# A helical minibinder against ribosomal protein bS20

The binder covers a long, mostly helical surface of small ribosomal subunit protein bS20 from a Nitrospinota bacterium. Arginines line one stretch of it, and phenylalanine, isoleucine and leucine side chains form a hydrophobic patch further along. The binder has 70 residues, arranged as two helices joined by a loop.

Target sequence: MPHIRSAKKRNRQNIVRRSRNRAIRTQFRNTIKQVLVDSKENPEELLKKAQSQLDRAATKGIIHKKTASRRAGRLARRVHAASSK

Starting binder: SLAAEFMKIINRHVNVNEILEEEDELEEEGKPKYSPAEKFAYAEERIRLTEQAKEVGREILELARRRRNQ

Folding the sequences together gives this model.
Amino acid sequence: MPHIRSAKKRNRQNIVRRSRNRAIRTQFRNTIKQVLVDSKENPEELLKKAQSQLDRAATKGIIHKKTASRRAGRLARRVHAASSK
Amino acid sequence: SLAAEFMKIINRHVNVNEILEEEDELEEEGKPKYSPAEKFAYAEERIRLTEQAKEVGREILELARRRRNQ
């Protein structure tokens, strides 16, 4: 079976991911400006909203990673326990 | 500055997430790039970056409050 389909899927995912990540960076930069310059309204809520969006973006990117992260954590604990002796 | 420090943490957090997302896709294809220990180190760094962002974020809020009182 050819793997060309997988490479095309990864390329499309990379394009979407980079666009999302650029938007996240811009949103945080704008939020910091609002907090430091326009701080009169809700500086705490603005920062909290932006941080929540970062957590959501990380969670969406980790939907496939939840399984891998759990497995990696289990293996890392075994390595850590072995090296602590 | 605090604003620059915060954006440095955010940019690095985004980069680490990108690395982990790409690794998950490669693992689904049976082509992992990193060992489990290396992947765990990236996940640990993400936790530290999240905590650092919270700490610097509090300092930014304190600075904004002080500027309002001037």

All structures and binding changes here are a computational model's predictions, not experimental observations. Each candidate is made from the running best and compared with it. Mutated residues always belong to the binder.

## Methionine in place of Ile10

Ile10, in the first helix, rests against the target's Phe28 and Leu54. With methionine there, the modelled interaction gets weaker, and the starting design stays. Methionine touches the same residues, so the contacts do not explain the loss; the stiffer, branched isoleucine may simply fit better.

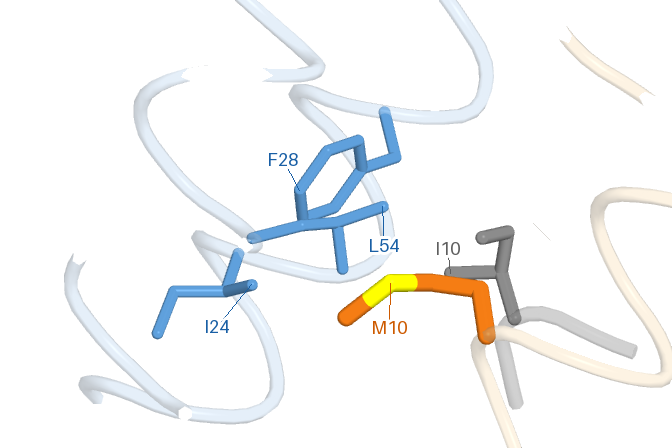
Methionine in place of Ile10 near target Ile24, Phe28 and Leu54, with the old side chain gray, the new one orange and the target's residues blue. In every panel, a dashed line is a polar contact in that particular model; the text goes by what most predictions agree on, which may be fewer bonds.

## Glutamate in place of Pro36

Pro36, in the second helix, has no lasting contact with the target. Glutamate leaves the modelled interaction about the same and is not kept. It finds no partner either, which probably explains the indifference.

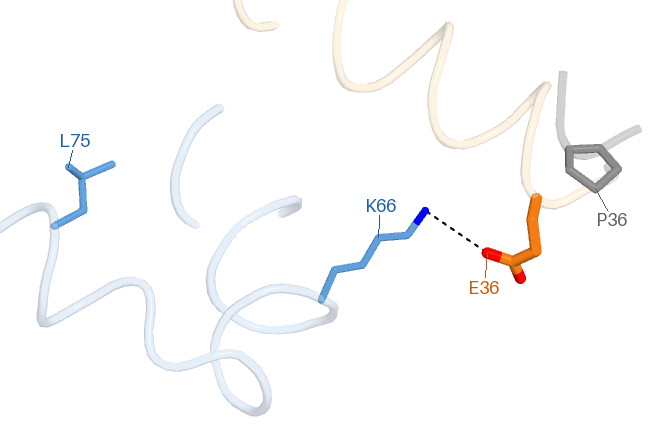
Glutamate in place of Pro36, with target Lys66 and Leu75.

## Alanine in place of Leu20, aspartate in place of Glu25

In the first helix, Leu20 makes no regular contact, while Glu25 lies against target Gln13 and forms a salt bridge with Arg17. The modelled interaction hardly changes, and neither mutation is adopted. The shorter aspartate keeps the bridge but loses Gln13, and Ala20 stays clear of the target. The pose shifts, and binder Glu18 stops packing against Arg17. Preserving the charge may be enough here.

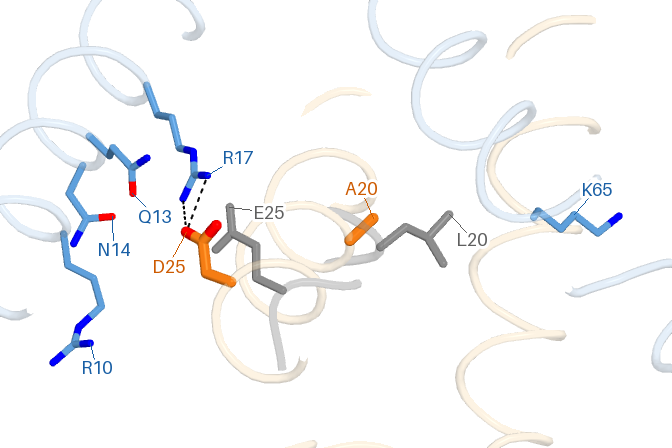
Aspartate in place of Glu25 and alanine in place of Leu20, with target Gln13, Arg17 and Lys65.

## Tyrosine in place of Val14

Val14 sits in the first helix against the target's Asn21 and Arg25. Tyrosine makes the modelled interaction weaker, so valine stays. The candidate cannot be placed reliably on the target, leaving its contacts unknown. A bulky ring plausibly crowds a space suited to valine.

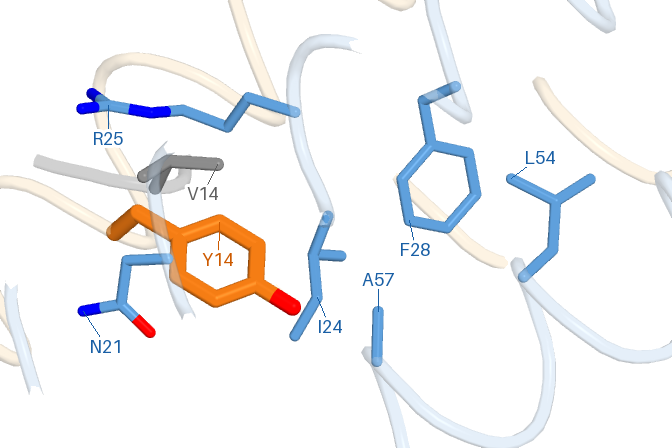
Tyrosine in place of Val14, with target Asn21, Ile24, Arg25 and Phe28.

## Threonine in place of Glu28

Glu28, late in the first helix, does not engage the target. The modelled interaction holds level with threonine, and the running best stands. Threonine is also out of contact, so the lost charge seems to matter little.

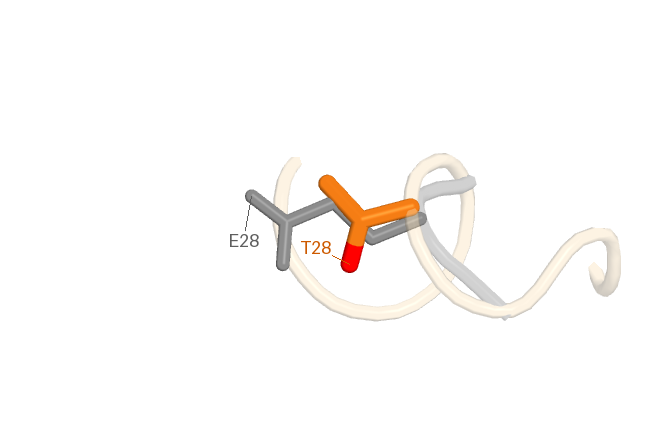
Threonine in place of Glu28, with the old binder overlaid on the new pose and no target residue near enough to draw.

## Serine in place of Asn17

Asn17, midway along the first helix, has no consistent partner. Serine brings no real change in the modelled interaction and is set aside. It only grazes target Ala57, presumably too lightly to help.

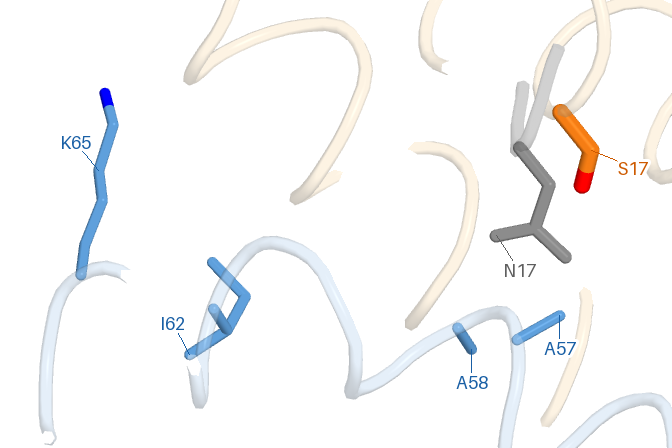
Serine in place of Asn17, with target Ala57, Ala58, Ile62 and Lys65.

## Glutamine in place of Glu27

Glu27 is another first-helix residue without a stable target contact. With glutamine, the modelled interaction stays much as it was, and the mutation is dropped. The neutral amide remains unpartnered, and binder Met7 picks up packing against target Arg25 without evident benefit.

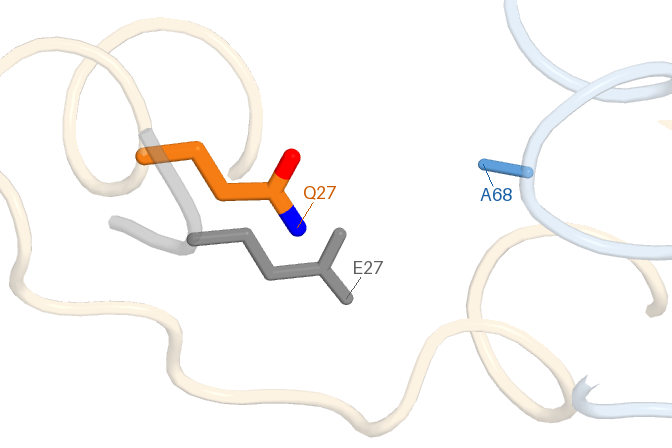
Glutamine in place of Glu27, with target Ala68.

## Asparagine in place of Glu28, aspartate in place of Glu29

Glu28 is free of the target, but Glu29 touches its Ser6 and pairs with its Arg10. The modelled interaction is essentially unchanged, so both glutamates remain. Asn28 contacts nothing, and Asp29 loses the salt bridge and only brushes Ser6. This peripheral bridge appears dispensable.

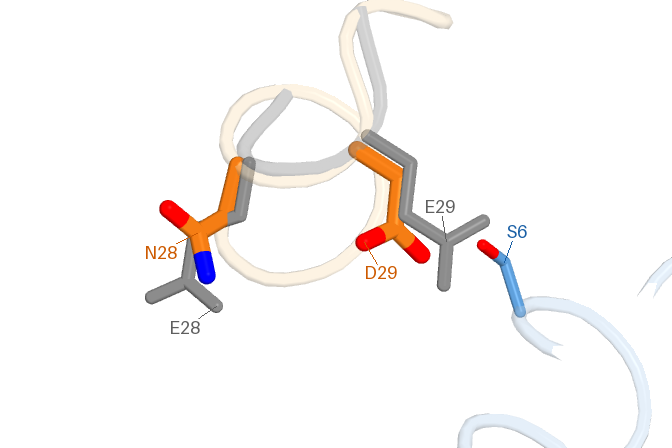
Asparagine in place of Glu28 and aspartate in place of Glu29 near target Ser6, with the old binder overlaid on the new pose.

## Tryptophan in place of His13

His13, in the first helix, leans on target Leu54. With tryptophan the modelled interaction gets stronger, and this candidate becomes the running best. The larger ring spans Leu54 and Ala57, probably burying more nonpolar surface. Binder Val14 also gains target Ile24 and binder Ile60 gains Ile32, while Met7 loses Ile32 and Glu18 stops packing against Arg17.

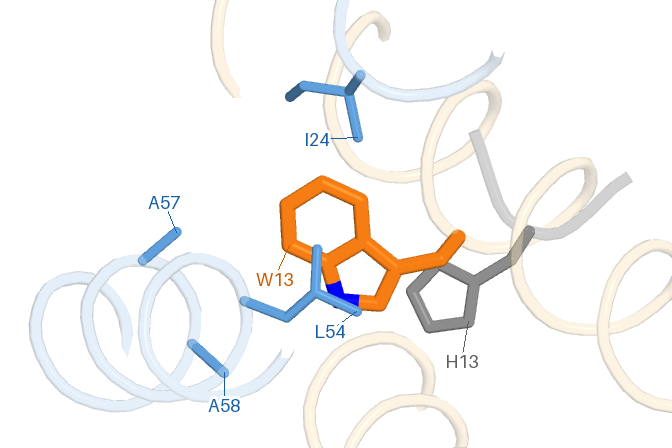
Tryptophan in place of His13, with target Ile24, Leu54, Ala57 and Ala58.

## Tyrosine in place of Phe6, leucine in place of Ile60

Phe6, in the first helix, nestles against the target's Phe28, Ile32 and Leu47. Ile60, in the second, touches Ile32, Val35 and Leu36. Together the mutations strengthen the modelled interaction, and both are carried forward.

Tyr6 keeps Phe28 and Ile32, gives up Leu47 and hydrogen-bonds to Gln51, while Leu60 retains only Leu36. Binder Met7 regains Ile32, and binder Ala53 loses a backbone hydrogen bond to Gln51. A ring with a polar tip may suit this edge of the hydrophobic patch, but neither mutation is tested alone.

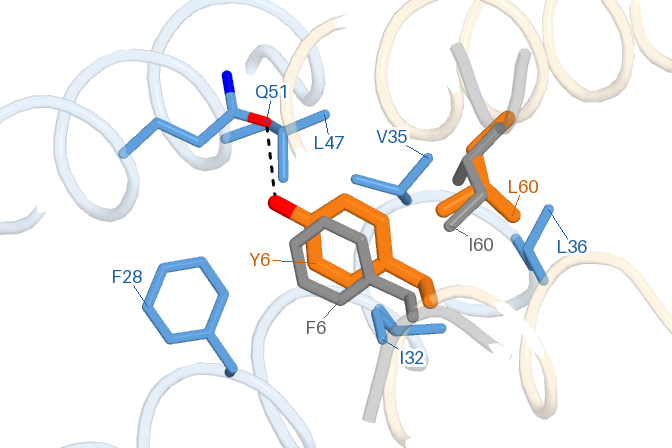
Tyrosine in place of Phe6 and leucine in place of Ile60, with target Phe28, Ile32, Leu36 and Gln51.

## Phenylalanine in place of Trp13, alanine in place of Asn15

Trp13 covers target Leu54 and Ala57, and nearby Asn15 hydrogen-bonds to Arg25. The modelled interaction comes out about even, and the running best is retained. Phe13 covers the same residues, suggesting that another nonpolar ring can serve. Ala15 loses the hydrogen bond. Among other shifts, binder Tyr6 releases Gln51 and binder Ile10 gains Leu54, so gains and losses may cancel.

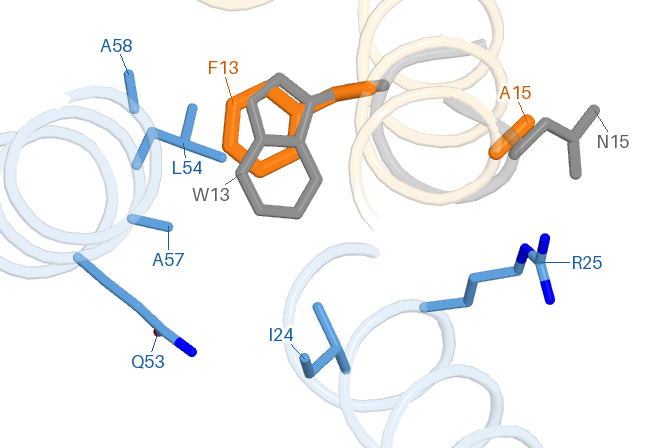
Phenylalanine in place of Trp13 and alanine in place of Asn15, with target Arg25, Leu54 and Ala57.

## Methionine in place of Trp13, glutamate in place of Ile47

Trp13 lies across target Leu54 and Ala57; Ile47, in the second helix, has no persistent contact at this stage. A weaker modelled interaction results, and the pair is discarded. Met13 reaches only Leu54, as histidine did, and Glu47 finds no partner. Packing is also lost between binder Val14 and Ile24, and between binder Arg46 and Ala57. Poorer coverage at position 13 is a plausible cause, though the glutamate may contribute.

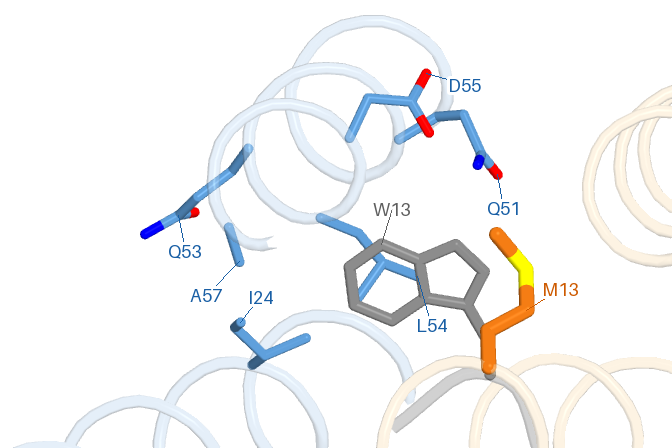
Methionine in place of Trp13, with target Ile24, Leu54 and Ala57.

## Methionine in place of Leu26

Leu26, in the first helix, just skims target Arg10. Methionine makes no appreciable difference to the modelled interaction, so leucine remains. The new contact is equally faint, leaving little to distinguish the side chains.

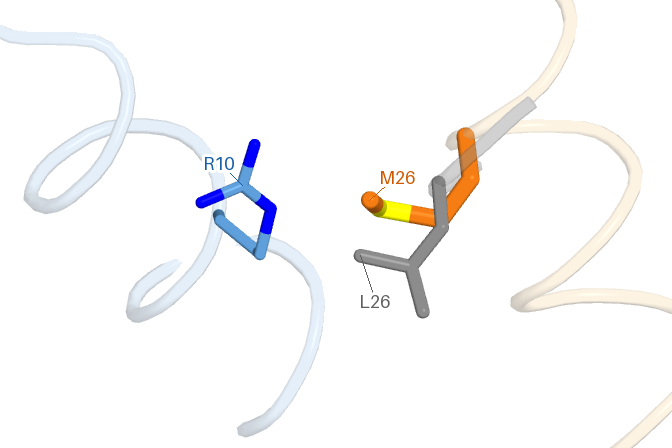
Methionine in place of Leu26, with target Arg10.

## Aspartate in place of Asn11, glycine in place of Glu27

In the first helix, Asn11 hydrogen-bonds to target Arg25, and Glu27 has no partner. The modelled interaction weakens, and neither mutation is taken up. Asp11 forms a salt bridge with Arg25 and Gly27 touches nothing, while binder Glu29 loses its bridge to Arg10 and binder Arg46 loses Ala57. Since glutamine at position 27 is tolerated, glycine may be loosening the helix, but its effect cannot be separated from the aspartate's.

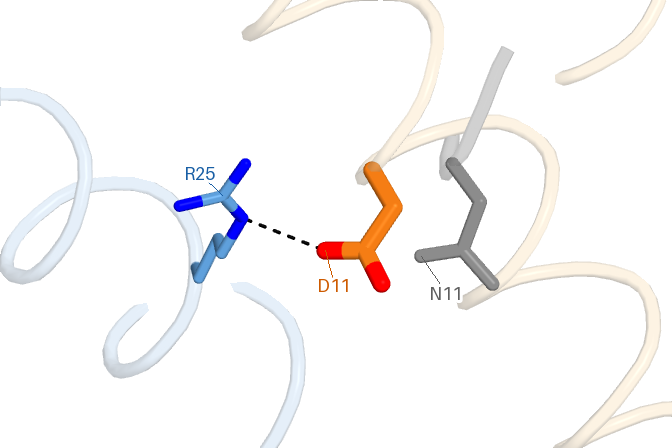
Aspartate in place of Asn11, with target Arg25.

## Asparagine in place of Lys39

Lys39, early in the second helix, hydrogen-bonds to target His64. Asparagine gives a stronger modelled interaction and joins the running best. It makes only glancing contact with Lys65, but binder Asp24 now forms a salt bridge with that lysine, and binder Pro36 settles against Ala68 and Ala72. Binder Arg46 loses its packing on Ala57. Removing a positive charge beside a lysine-rich stretch may let the surfaces approach more closely.

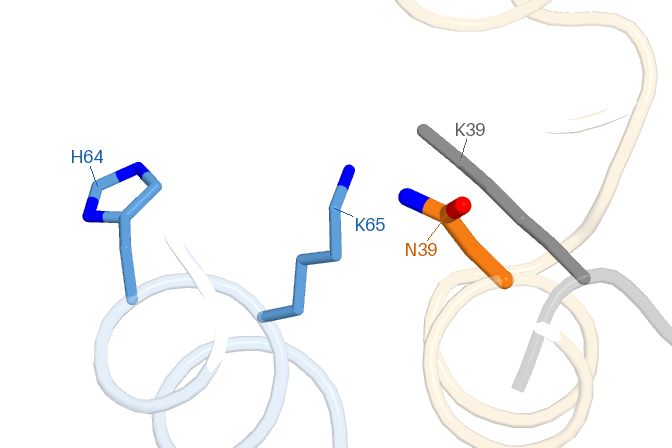
Asparagine in place of Lys39, with target His64 and Lys65.

## Methionine in place of Thr50, leucine in place of Arg67

Along the second helix, Thr50 sits against the target's Leu54 and Asp55, and Arg67 lightly touches Leu36. The modelled interaction gets weaker, so the running best is unchanged. Both replacements keep those contacts, and some new ones appear elsewhere. However, binder Trp13 loses Ala57, Val14 loses Ile24, and Asn17 loses a hydrogen bond to Asn21. The longer methionine might displace the first helix, although either mutation could be responsible.

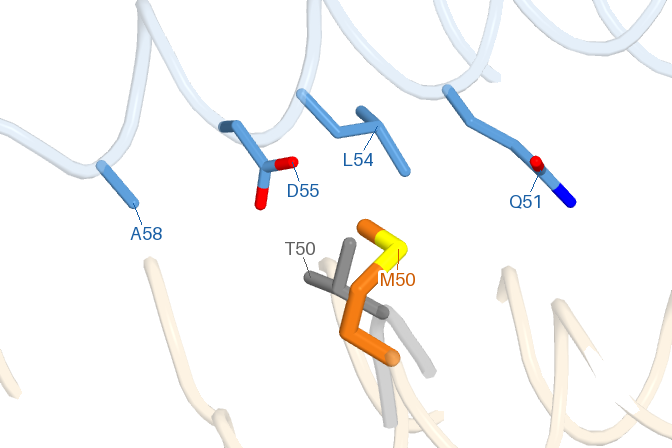
Methionine in place of Thr50, with target Gln51, Leu54, Asp55 and Ala58.

## Lysine in place of Ile10, lysine in place of Glu18

Ile10 presses against target Phe28, while Glu18, further along the first helix, touches and hydrogen-bonds to Asn21. The modelled interaction becomes far weaker, and the candidate is rejected. No dependable binding arrangement emerges. One lysine would put charge on the hydrophobic patch and the other would face an arginine-rich helix, so either could do the damage.

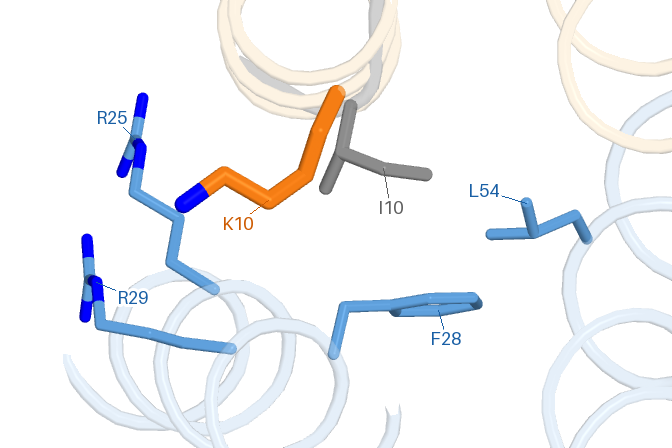
Lysine in place of Ile10, with target Arg25, Phe28, Arg29 and Leu54.

## Aspartate in place of Arg46

Arg46, in the second helix, hydrogen-bonds to the backbone of target Ala57 and lies against Ala58. Aspartate weakens the modelled interaction sharply, and arginine stays. Asp46 scarcely reaches Gly61, and the binder shifts: Tyr6 and Met7 leave Phe28, with Tyr6 losing Gln51 and moving to Leu36 and Leu47. Arginine probably anchors the pose by donating a hydrogen bond to a backbone carbonyl, which a short, negative side chain cannot do.

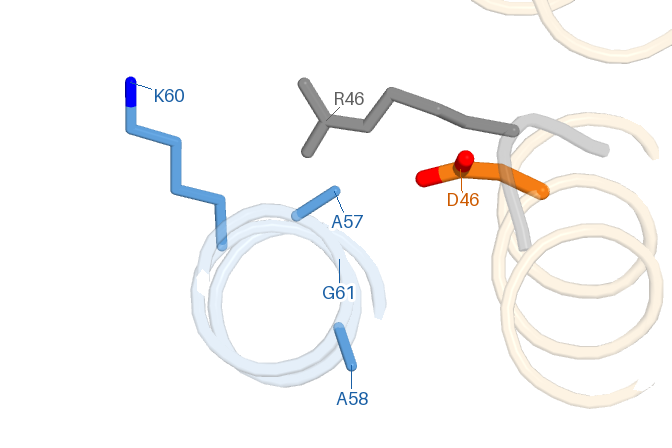
Aspartate in place of Arg46, with target Ala57, Ala58, Lys60 and Gly61.

## The resulting design and the target's preferences

The overall best carries tyrosine in place of Phe6, tryptophan in place of His13, asparagine in place of Lys39 and leucine in place of Ile60. Its modelled interaction is far stronger than the starting design's, and its interface is predicted with confidence.

Final binder: SLAAEYMKIINRWVNVNEILEEEDELEEEGKPKYSPAENFAYAEERIRLTEQAKEVGRELLELARRRRNQ

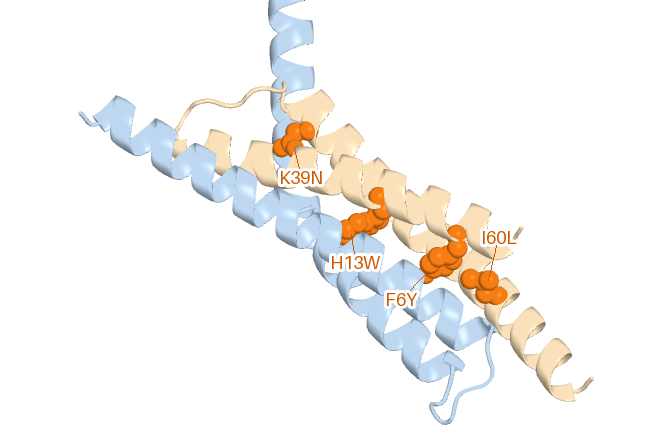
The whole final complex, with the target pale blue, the binder pale orange and side chains that differ from the start as orange spheres.

The predictions favor close nonpolar coverage of the target's Phe28, Ile32, Leu54 and Ala57. On the binder, that means a ring at position 6, isoleucine at 10, a large nonpolar ring at 13 and a compact residue such as valine at 14. Tyr6 is favored in combination with Leu60, which meets target Leu36. In the second helix, the predictions favor arginine at 46 to hold the target's Ala57 backbone, and neutral asparagine over lysine at 39. Binder Phe40, Ile47 and Leu61 add hydrophobic contacts, though their individual importance is untested.

Acidic residues at binder positions 21, 24 and 25 complement the target's Arg20, Lys65 and Arg17, while positions 26 to 29 tolerate the polar or conservative swaps tried. The predictions argue against methionine at 10, tyrosine at 14 and aspartate at 46. Less certainly, because these come from paired mutations, they also discourage lysine at 10 or 18, glycine at 27 and methionine at 13 or 50.